The target is the transposase IS110-like N-terminal domain-containing protein from Lactobacillus.

Target sequence: MKQNIIFGIDVSSKSSTVCVVIDRIKQGETFKITNDSFGYQDLLDRLNQYLITPLVVFEATGVYSLSLQAFFRRLSYQVFKA

Starting minibinder: QSPEELLKKMVKLAKEVKKSGDEEIIDELEDLVNEFFEMILEEAGEDSDRPRVIAMDPETARKLIRPLKVLAKYLSENNQ

The predicted pose of the binder on its target:
């Protein structure tokens, strides 16, 4: 059985809200990041806490959405546009 | 069953969870979320242990992110 960890990001101009859902152990978390290198590093640090690779999802368009996509691409993450 | 149909159900169940916090409805919503992403990831052809990033059209994202926020909130209240 595969454990699914999902980071849903509600991108906003002030700060982005990250919601984390871990379905197998019925756990969740919500936190905010700033839309800058400090916030993106916090997000990366939290992603790296998990042994199972999380799934990250957010909207494709908007200045801060494009900034976040560029951040992940610089780290060689696979970015899929759905 | 299509991704659009799953999103519609997810939005509906998220509203019910907000009203009641019913654990059976929360379980059903988690199942729908997993099913939705299985369909999306199958199309993407995943083959890596790295975090996978999915950038969605705004309409789909709005219909998905709200149920995820509801789940995260109610699951975090049950973290014991």
């Amino acid at each position: 059985m595969k454990q699914n960890i999902i980071f849903g990001i509600d991108v906003s101009s002030k700060s982005s809200t990250v919601c984390v859902v871990i379905d197998r152990i019925k756990q969740g978390e919500t936190f905010k990041i700033t839309n800058d290198s400090f916030g993106y590093q916090d997000l990366l640090d939290r992603l790296n806490q998990y042994l199972i690779t999380p799934l990250v999802v957010f909207e494709a368009t908007g200045v801060y959405s494009l900034s976040l996509q560029a951040f992940f691409r610089r780290l060689s993450y696979q970015v899929f546009k759905a | 069953q299509s991704p659009e149909e799953l999103l519609k159900k997810m939005v509906k169940l998220a509203k019910e969870v907000k009203k009641s916090g019913d654990e059976e409805i929360i379980d059903e919503l988690e199942d729908l979320v997993n099913e939705f992403f299985e369909m999306i990831l199958e199309e993407a052809g995943e083959d890596s242990d790295r975090p996978r990033v999915i950038a969605m059209d705004p309409e789909t994202a709005r219909k998905l992110i709200r149920p995820l926020k509801v789940l995260a909130k109610y699951l975090s209240e049950n973290n014991q």

Every structure and outcome here is computed rather than measured, so treat each effect on binding as a model's educated guess.

## Round 1: D27S and D57E

Problem: Binder Asp27 forms a salt bridge with target Lys26, and binder Asp57 grazes target Ala60 and Ala82. By your best estimate, do D27S and D57E strengthen, weaken or preserve binding?

Solution: They preserve it, by this estimate. Ser27 gives up the salt bridge, while Glu57 gains a backbone hydrogen bond with target Ala82, perhaps an even trade. The starting design stays the parent, the base for further edits.

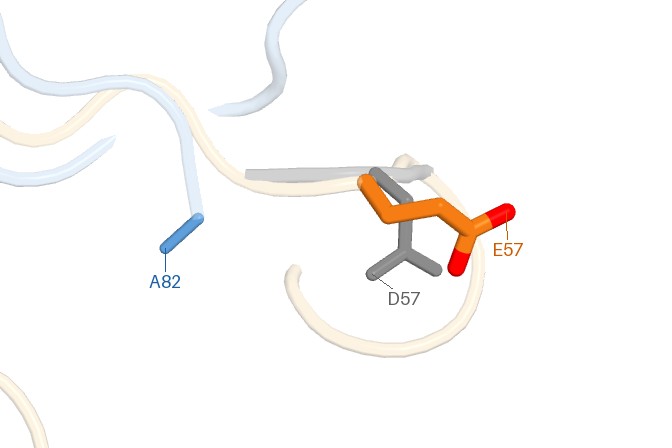
D57E beside target Ala82, with the old side chain in gray, the new one in orange and target residues in blue. The close-ups each come from a single predicted structure, whose polar contacts are dashed; some don't hold up in repeat predictions, and the text doesn't count them.

## Round 2: P51Q and L64Y

Problem: Binder Pro51 rests against target Thr53 and Tyr77, and binder Leu64 against target Val57. What do P51Q and L64Y do to binding?

Solution: They sharply weaken predicted binding, and the model cannot place the binder reliably. Glutamine may loosen the loop, or tyrosine may crowd Val57. Both are dropped.

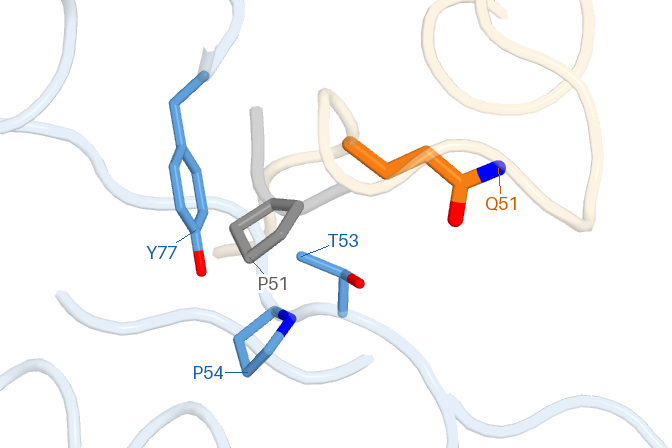
P51Q with target Thr53, Pro54 and Tyr77.

## Round 3: A72P and N79S

Problem: Binder Ala72, in the third helix, touches target Cys19. Binder Asn79 meets target Gln27 and hydrogen-bonds to the Gly28 backbone. What verdict would you give A72P with N79S?

Solution: Unfavourable; predicted binding plunges, with no dependable binding arrangement. Proline lacks the backbone NH a helix needs, making it a plausible culprit, though the shorter Ser79 could also matter. The parent stands.

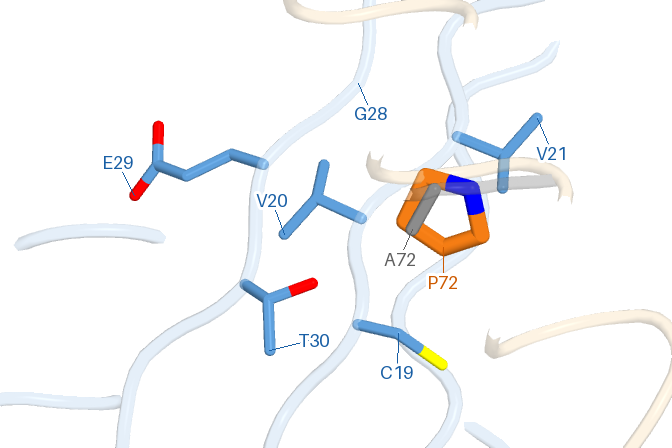
A72P, laid onto the parent's pose, near target Cys19, Val21 and Gly28.

## Round 4: A55F and A72Q

Problem: Binder Ala55 sits in a strand, touching target Ala60 and Gln69 and pairing with the backbone of Phe80 and Ala82. Binder Ala72 faces target Cys19. Is the A55F/A72Q variant predicted to bind more strongly?

Solution: No, it appears to bind far more weakly, and its placement is uncertain. Both edits enlarge a small interface residue, so either might overfill its space. Neither is kept.

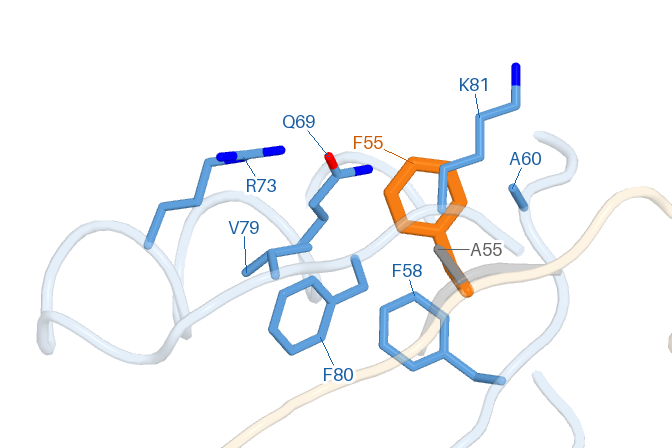
A55F among target Phe58, Ala60, Gln69, Val79 and Lys81.

## Round 5: E46Q and A72Y

Problem: Binder Glu46, in a loop, has no lasting target contact, while binder Ala72 lies against target Cys19. Would you estimate that E46Q and A72Y strengthen, weaken or preserve binding?

Solution: They weaken it greatly, by this estimate, and no convincing complex emerges. E46Q is a mild change, so suspicion falls on tyrosine, which may hold the helix away from the target's strand. The parent is unchanged.

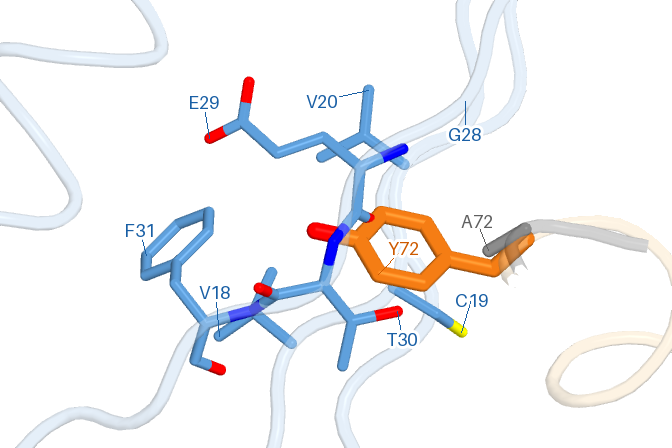
A72Y, laid onto the parent's pose, near target Cys19, Gly28 and Thr30.

## Round 6: M56R and L75K

Problem: Binder Met56 covers target Val57 and makes backbone bonds with Phe58 and Ala60. Binder Leu75 leans on target Lys26 and Gln27. What do M56R and L75K do to binding?

Solution: They weaken predicted binding. Arg56 keeps the backbone bonds but leaves Val57 for target Ala82. Lys75 touches target Val21 and Gln27 and bonds to the Ile25 backbone, while binder Asp27 loses its salt bridge. Two charges probably replace these hydrophobic contacts poorly, and both edits are discarded.

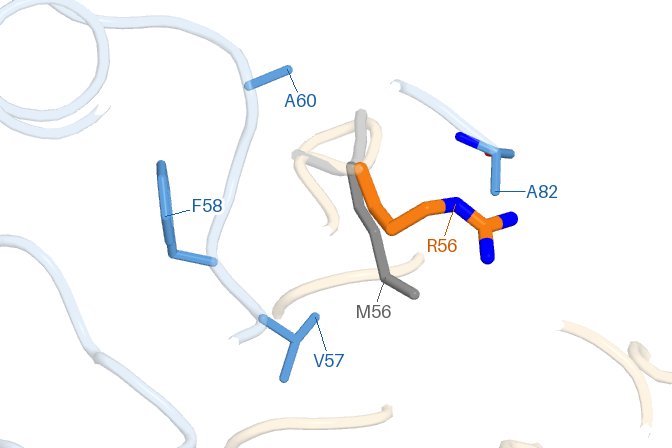
M56R with target Val57, Phe58, Ala60 and Ala82.

## Round 7: F37Y and E46Y

Problem: Binder Phe37 nestles against target Ile6, Leu55 and Val57, and binder Glu46 has no regular partner. What is your verdict on F37Y with E46Y?

Solution: Unfavourable; predicted binding goes down, and the binder docks differently. Tyr37 moves to target Ala82, while Tyr46 reaches target Gly8, Val57 and the Ile9 backbone. The greasy patch may reject Tyr37's hydroxyl, or Tyr46 may compete for it. The parent stays.

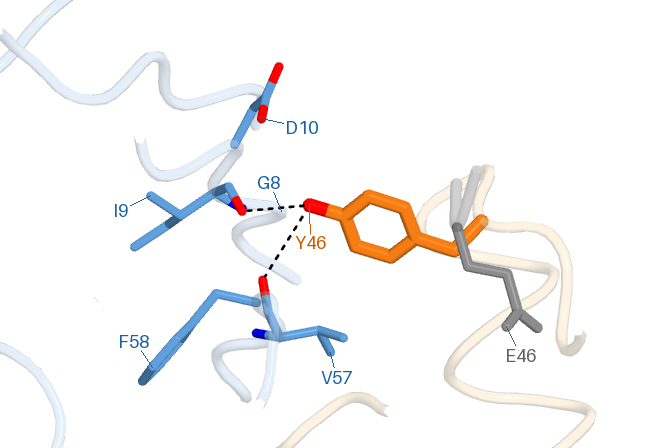
E46Y near target Gly8, Ile9 and Val57, with the old binder laid onto the new pose.

## Round 8: A44N and M56L

Problem: Binder Ala44, in the second helix, touches target Phe80, and binder Met56 lies over target Val57. Is the A44N/M56L variant predicted to bind more strongly?

Solution: No, it appears to bind much more weakly. Both new residues keep their partners and a few contacts form elsewhere, but binder Asp27 parts from target Lys26 and binder Asn34 from target Asp23. Asparagine's poor fit in helices may contribute, though the contacts hardly explain so large a drop. Neither edit survives.

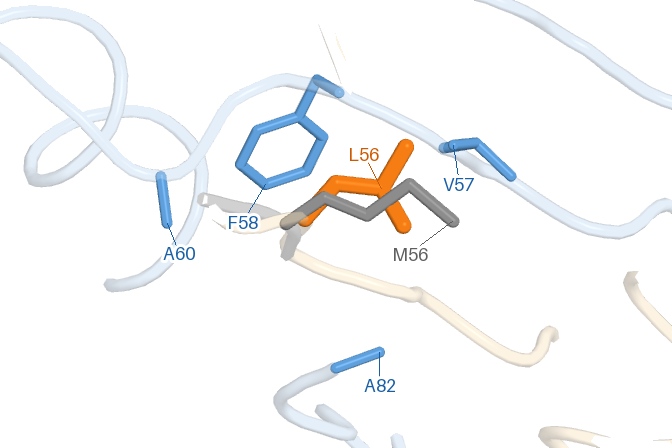
M56L beside target Val57, Phe58, Ala60 and Ala82.

## Round 9: A61K and N79G

Problem: Binder Ala61 sits against target Glu59, and binder Asn79 engages target Gln27 and Gly28. What is your estimate for A61K with N79G: stronger, weaker or preserved binding?

Solution: Far weaker, by this estimate, with no trustworthy docking. Lysine complements Glu59 in charge but may not fit, and glycine removes the side chain that held Gln27 and Gly28. We keep the parent.

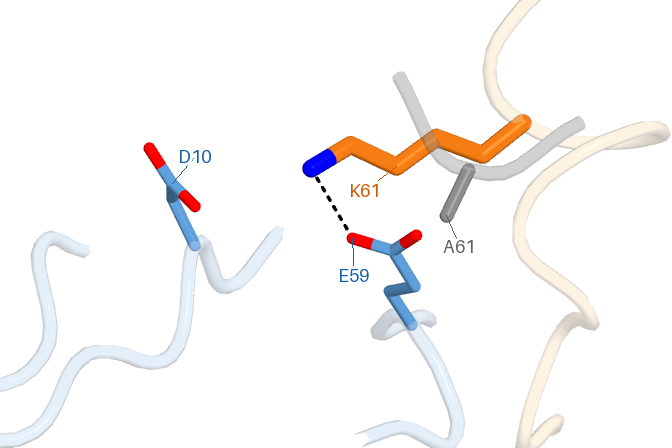
A61K near target Asp10 and Glu59.

## Round 10: P51L and P58D

Problem: Binder Pro51 contacts target Thr53 and Tyr77, while binder Pro58 only brushes target Glu59 and Thr61. What do P51L and P58D do to binding?

Solution: Nothing notable; predicted binding holds steady. Leu51 reaches target Leu47, Pro54, Phe72 and Tyr77, and Asp58 hydrogen-bonds to target Ala60 and Thr61. Those gains may be cancelled because Asp58 sits near the like-charged Glu59 and binder Val53 loses target Tyr77 and Gln78. The parent carries on.

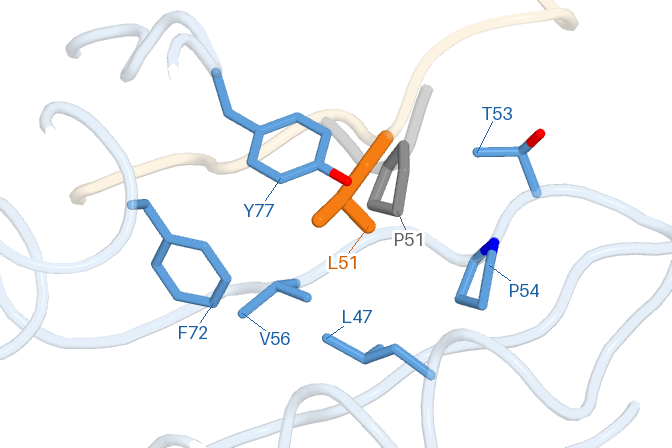
P51L among target Leu47, Pro54, Phe72 and Tyr77.

## Round 11: E46D and R50L

Problem: Binder Glu46 makes no consistent target contact, and binder Arg50 hydrogen-bonds to the backbone of target Ser76. How would you judge E46D with R50L?

Solution: Neutral; predicted binding is flat. Neither new residue settles on the target, and binder Leu41 slips off target Leu55. The loop's hydrogen bond seems dispensable, but the edits are not adopted.

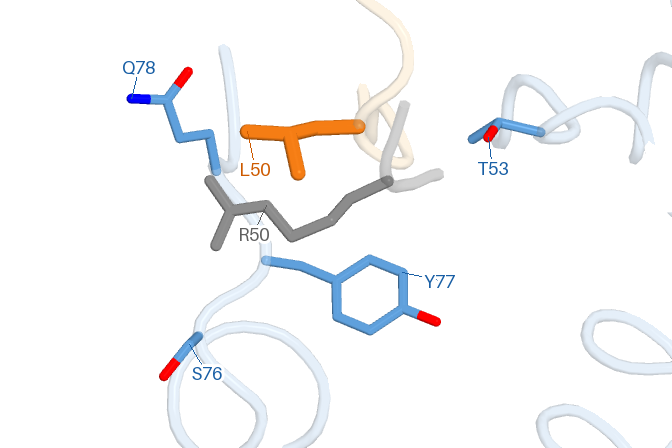
R50L near target Thr53, Ser76, Tyr77 and Gln78.

## Round 12: N34D and S76A

Problem: Binder Asn34 hydrogen-bonds to target Asn4 and Asp23, and binder Ser76 skims target Gly28 and Glu29. Is the N34D/S76A variant predicted to bind more strongly?

Solution: No, it appears far weaker, and the model finds no clear fit. N34D is the likelier cause, since it swaps a hydrogen-bond donor for a negative charge beside Asp23. Both edits are set aside.

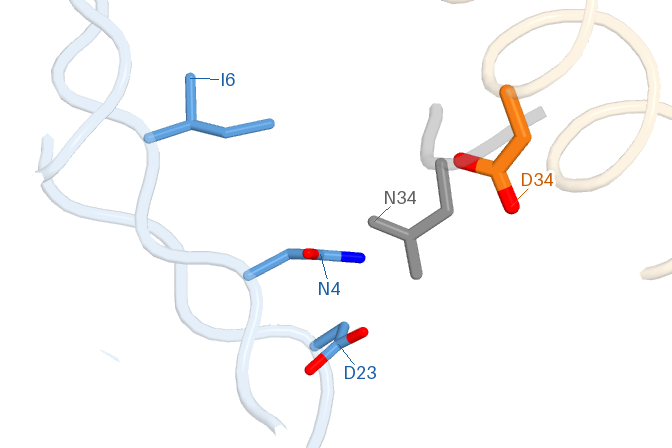
N34D with target Asn4, Ile6 and Asp23.

## Round 13: S48P and A55V

Problem: Binder Ser48 is a loop residue with no fixed partner, and binder Ala55 touches target Ala60 and Gln69. By your best estimate, do S48P and A55V strengthen, weaken or preserve binding?

Solution: They strengthen it, by this estimate. Val55 keeps alanine's contacts and backbone pairing and adds target Phe58, Val79 and Lys81, though binder Ile65 leaves target Gly8. Valine suits strands and probably fills spare room without phenylalanine's bulk. Pro48 only grazes target Lys2 but may stiffen the loop, so the credit cannot be split. This variant becomes the parent.

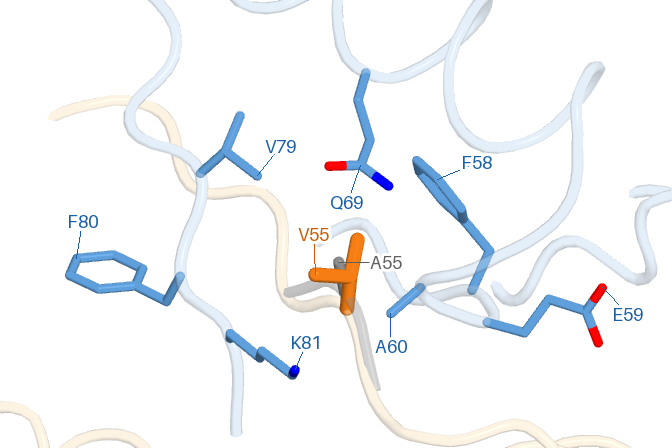
A55V among target Phe58, Ala60, Gln69, Val79 and Lys81.

## Round 14: A44Q and E46A

Problem: In the new parent, binder Glu46 hydrogen-bonds to target Gln78, and binder Ala44 still meets target Phe80. What do A44Q and E46A do to binding?

Solution: They weaken predicted binding. Both new residues touch Phe80, and Gln44 bonds to the target's Lys81 backbone. Binder Glu38 also gains a salt bridge with target Lys2. However, the Gln78 bond goes, binder Val55 loses target Val79, and binder Leu64 loses target Val57. Those losses may outweigh the gains, and the edits are dropped.

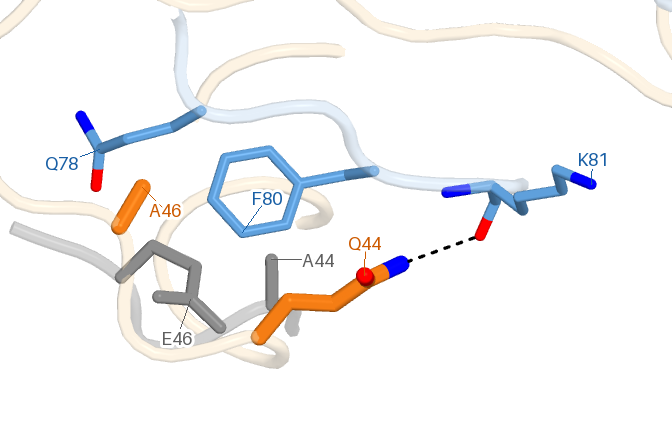
A44Q and E46A beside target Gln78, Phe80 and Lys81.

## Round 15: R50D and A72L

Problem: Binder Arg50 now lies along target Gln78, and binder Ala72 remains against target Cys19. What verdict would you give R50D with A72L?

Solution: Unfavourable; predicted binding falls steeply, leaving the binder's position unresolved. Leucine is hydrophobic and comfortable in helices, so any trouble at 72 is probably its size. The charge reversal at 50 could also contribute. The parent holds.

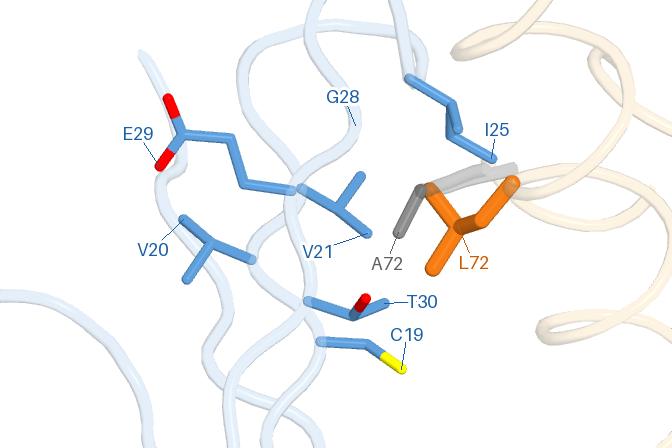
A72L near target Cys19, Val21, Gly28 and Thr30.

## Round 16: A44T and V53I

Problem: Binder Ala44 touches target Phe80. Binder Val53 tucks among target Phe58, Phe72, Tyr77 and Val79, with backbone bonds to Gln78 and Phe80. Is the A44T/V53I variant predicted to bind more strongly?

Solution: No, it appears comparable. Thr44 stays on Phe80, while Ile53 adds target Val56 but loses the Gln78 backbone bond. The hydrophobic pocket seems to accept the extra carbon without rewarding it. Neither edit is carried forward.

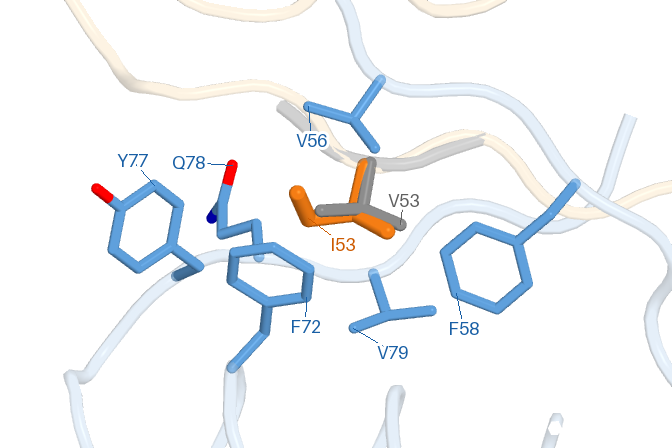
V53I among target Val56, Phe58, Phe72, Tyr77 and Val79.

## Round 17: K69N and A72Q

Problem: Binder Lys69 forms a salt bridge with target Asp10 and, like binder Ala72, touches target Cys19. Do you expect K69N and A72Q to strengthen, weaken or preserve binding?

Solution: They weaken it severely, by this estimate, and the model settles on no reliable complex. Asparagine cannot make the salt bridge, and glutamine may crowd Cys19. Every replacement of Ala72 has accompanied a large drop, though always with a second edit. The parent remains.

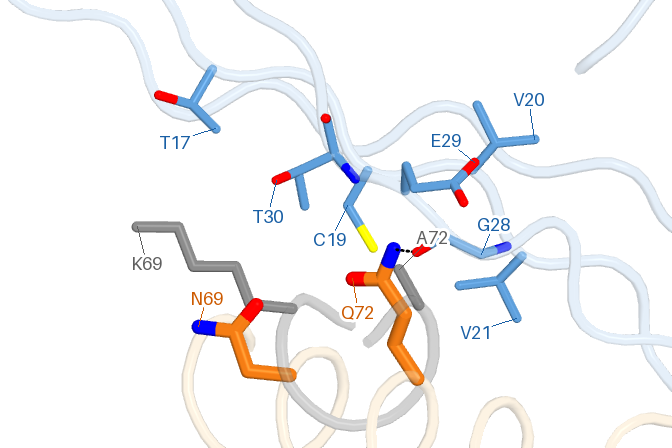
A72Q and K69N near target Thr17, Cys19, Val21 and Thr30.

## Round 18: R52Q and M56L

Problem: Binder Arg52 makes only a backbone bond with target Val56, and binder Met56 contacts target Val57 and Ala82. What do R52Q and M56L do to binding?

Solution: Nothing notable; predicted binding stays level. Gln52 takes over target Thr53 and Tyr77 from binder Pro51 and adds bonds to the target's Gln78 backbone, while Pro51 shifts to Gln78 and Phe80. Leu56 keeps Val57 but loses Ala82, possibly offsetting a gain. Its tolerance here hints that A44N mattered in round 8. The parent is retained.

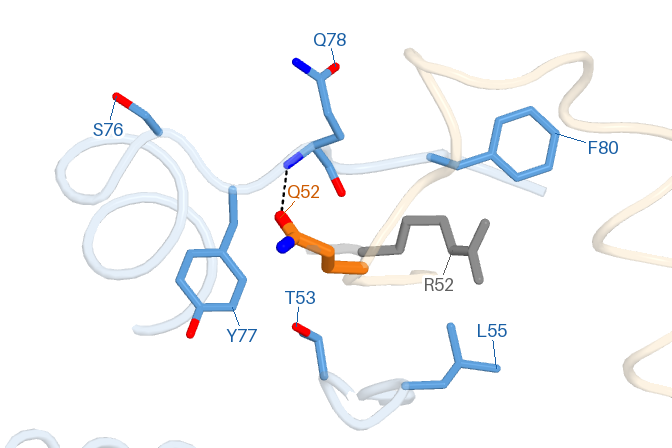
R52Q with target Thr53, Tyr77, Gln78 and Phe80.

## Round 19: E30L and R52Q

Problem: Binder Glu30 sits close to target Asp23, another negative charge, and binder Arg52 pairs with the backbone of target Val56. What is your verdict on E30L with R52Q?

Solution: Favourable; predicted binding goes up. Leu30 rests against Asp23 without the repulsion, while binder Asn34 touches it less but keeps its hydrogen bond. Gln52 and Pro51 rearrange much as in round 18. That points toward E30L, although M56L may have masked a benefit of R52Q there. Both edits are kept.

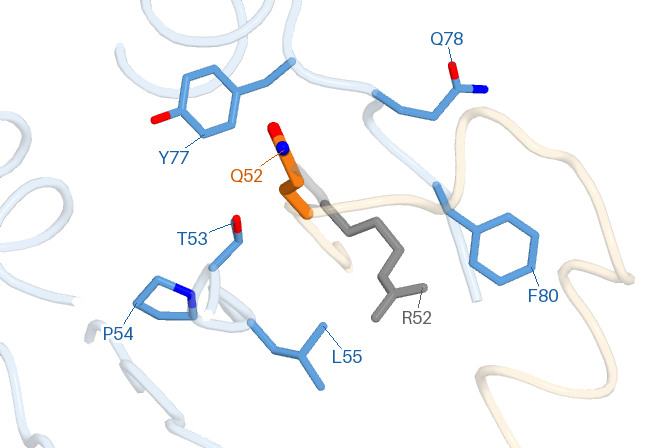
R52Q beside target Thr53, Tyr77, Gln78 and Phe80.

## What the target wants

The best design carries E30L, S48P, R52Q and A55V. It is predicted to bind far better than the start, with a confidently modelled interface.

Final sequence: QSPEELLKKMVKLAKEVKKSGDEEIIDELLDLVNEFFEMILEEAGEDPDRPQVIVMDPETARKLIRPLKVLAKYLSENNQ

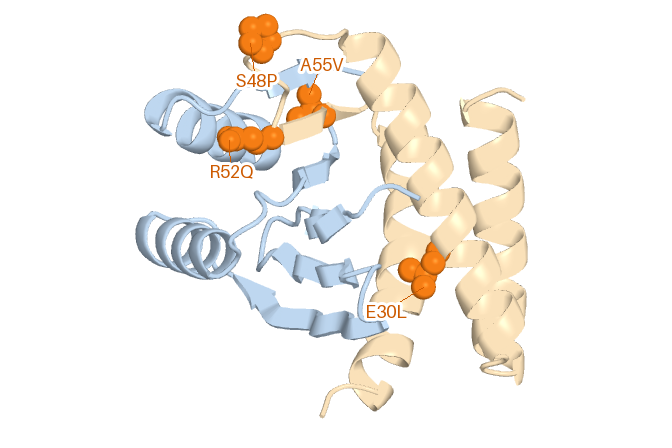
The final complex, with the target pale blue, the binder pale orange and the side chains that differ from the start as orange spheres.

The predictions favor a binder whose residues 52 to 56 pair backbone to backbone with two target segments, Val56 to Ala60 and Gln78 to Ala82. Along that stretch they favor glutamine at 52, valine or isoleucine at 53, valine at 55, and methionine or perhaps leucine at 56.

The flanking helices supply hydrophobic cover, with binder Phe37, Leu41, Leu64 and Leu68 over target Ile6, Leu55 and Val57, and a small residue at 44 against target Phe80. For polar partners, the modelled interface keeps binder Lys69 on target Asp10, binder Asn34 on target Asp23, and binder Asn79 on the target's Gly28 backbone.

Above all, the predictions favor keeping alanine at binder position 72, facing target Cys19. They also argue against acids at 30 or 34 beside target Asp23, amides at 44, and charges replacing the hydrophobic residues at 56 and 75. Because edits always came in pairs, each of these preferences remains an inference.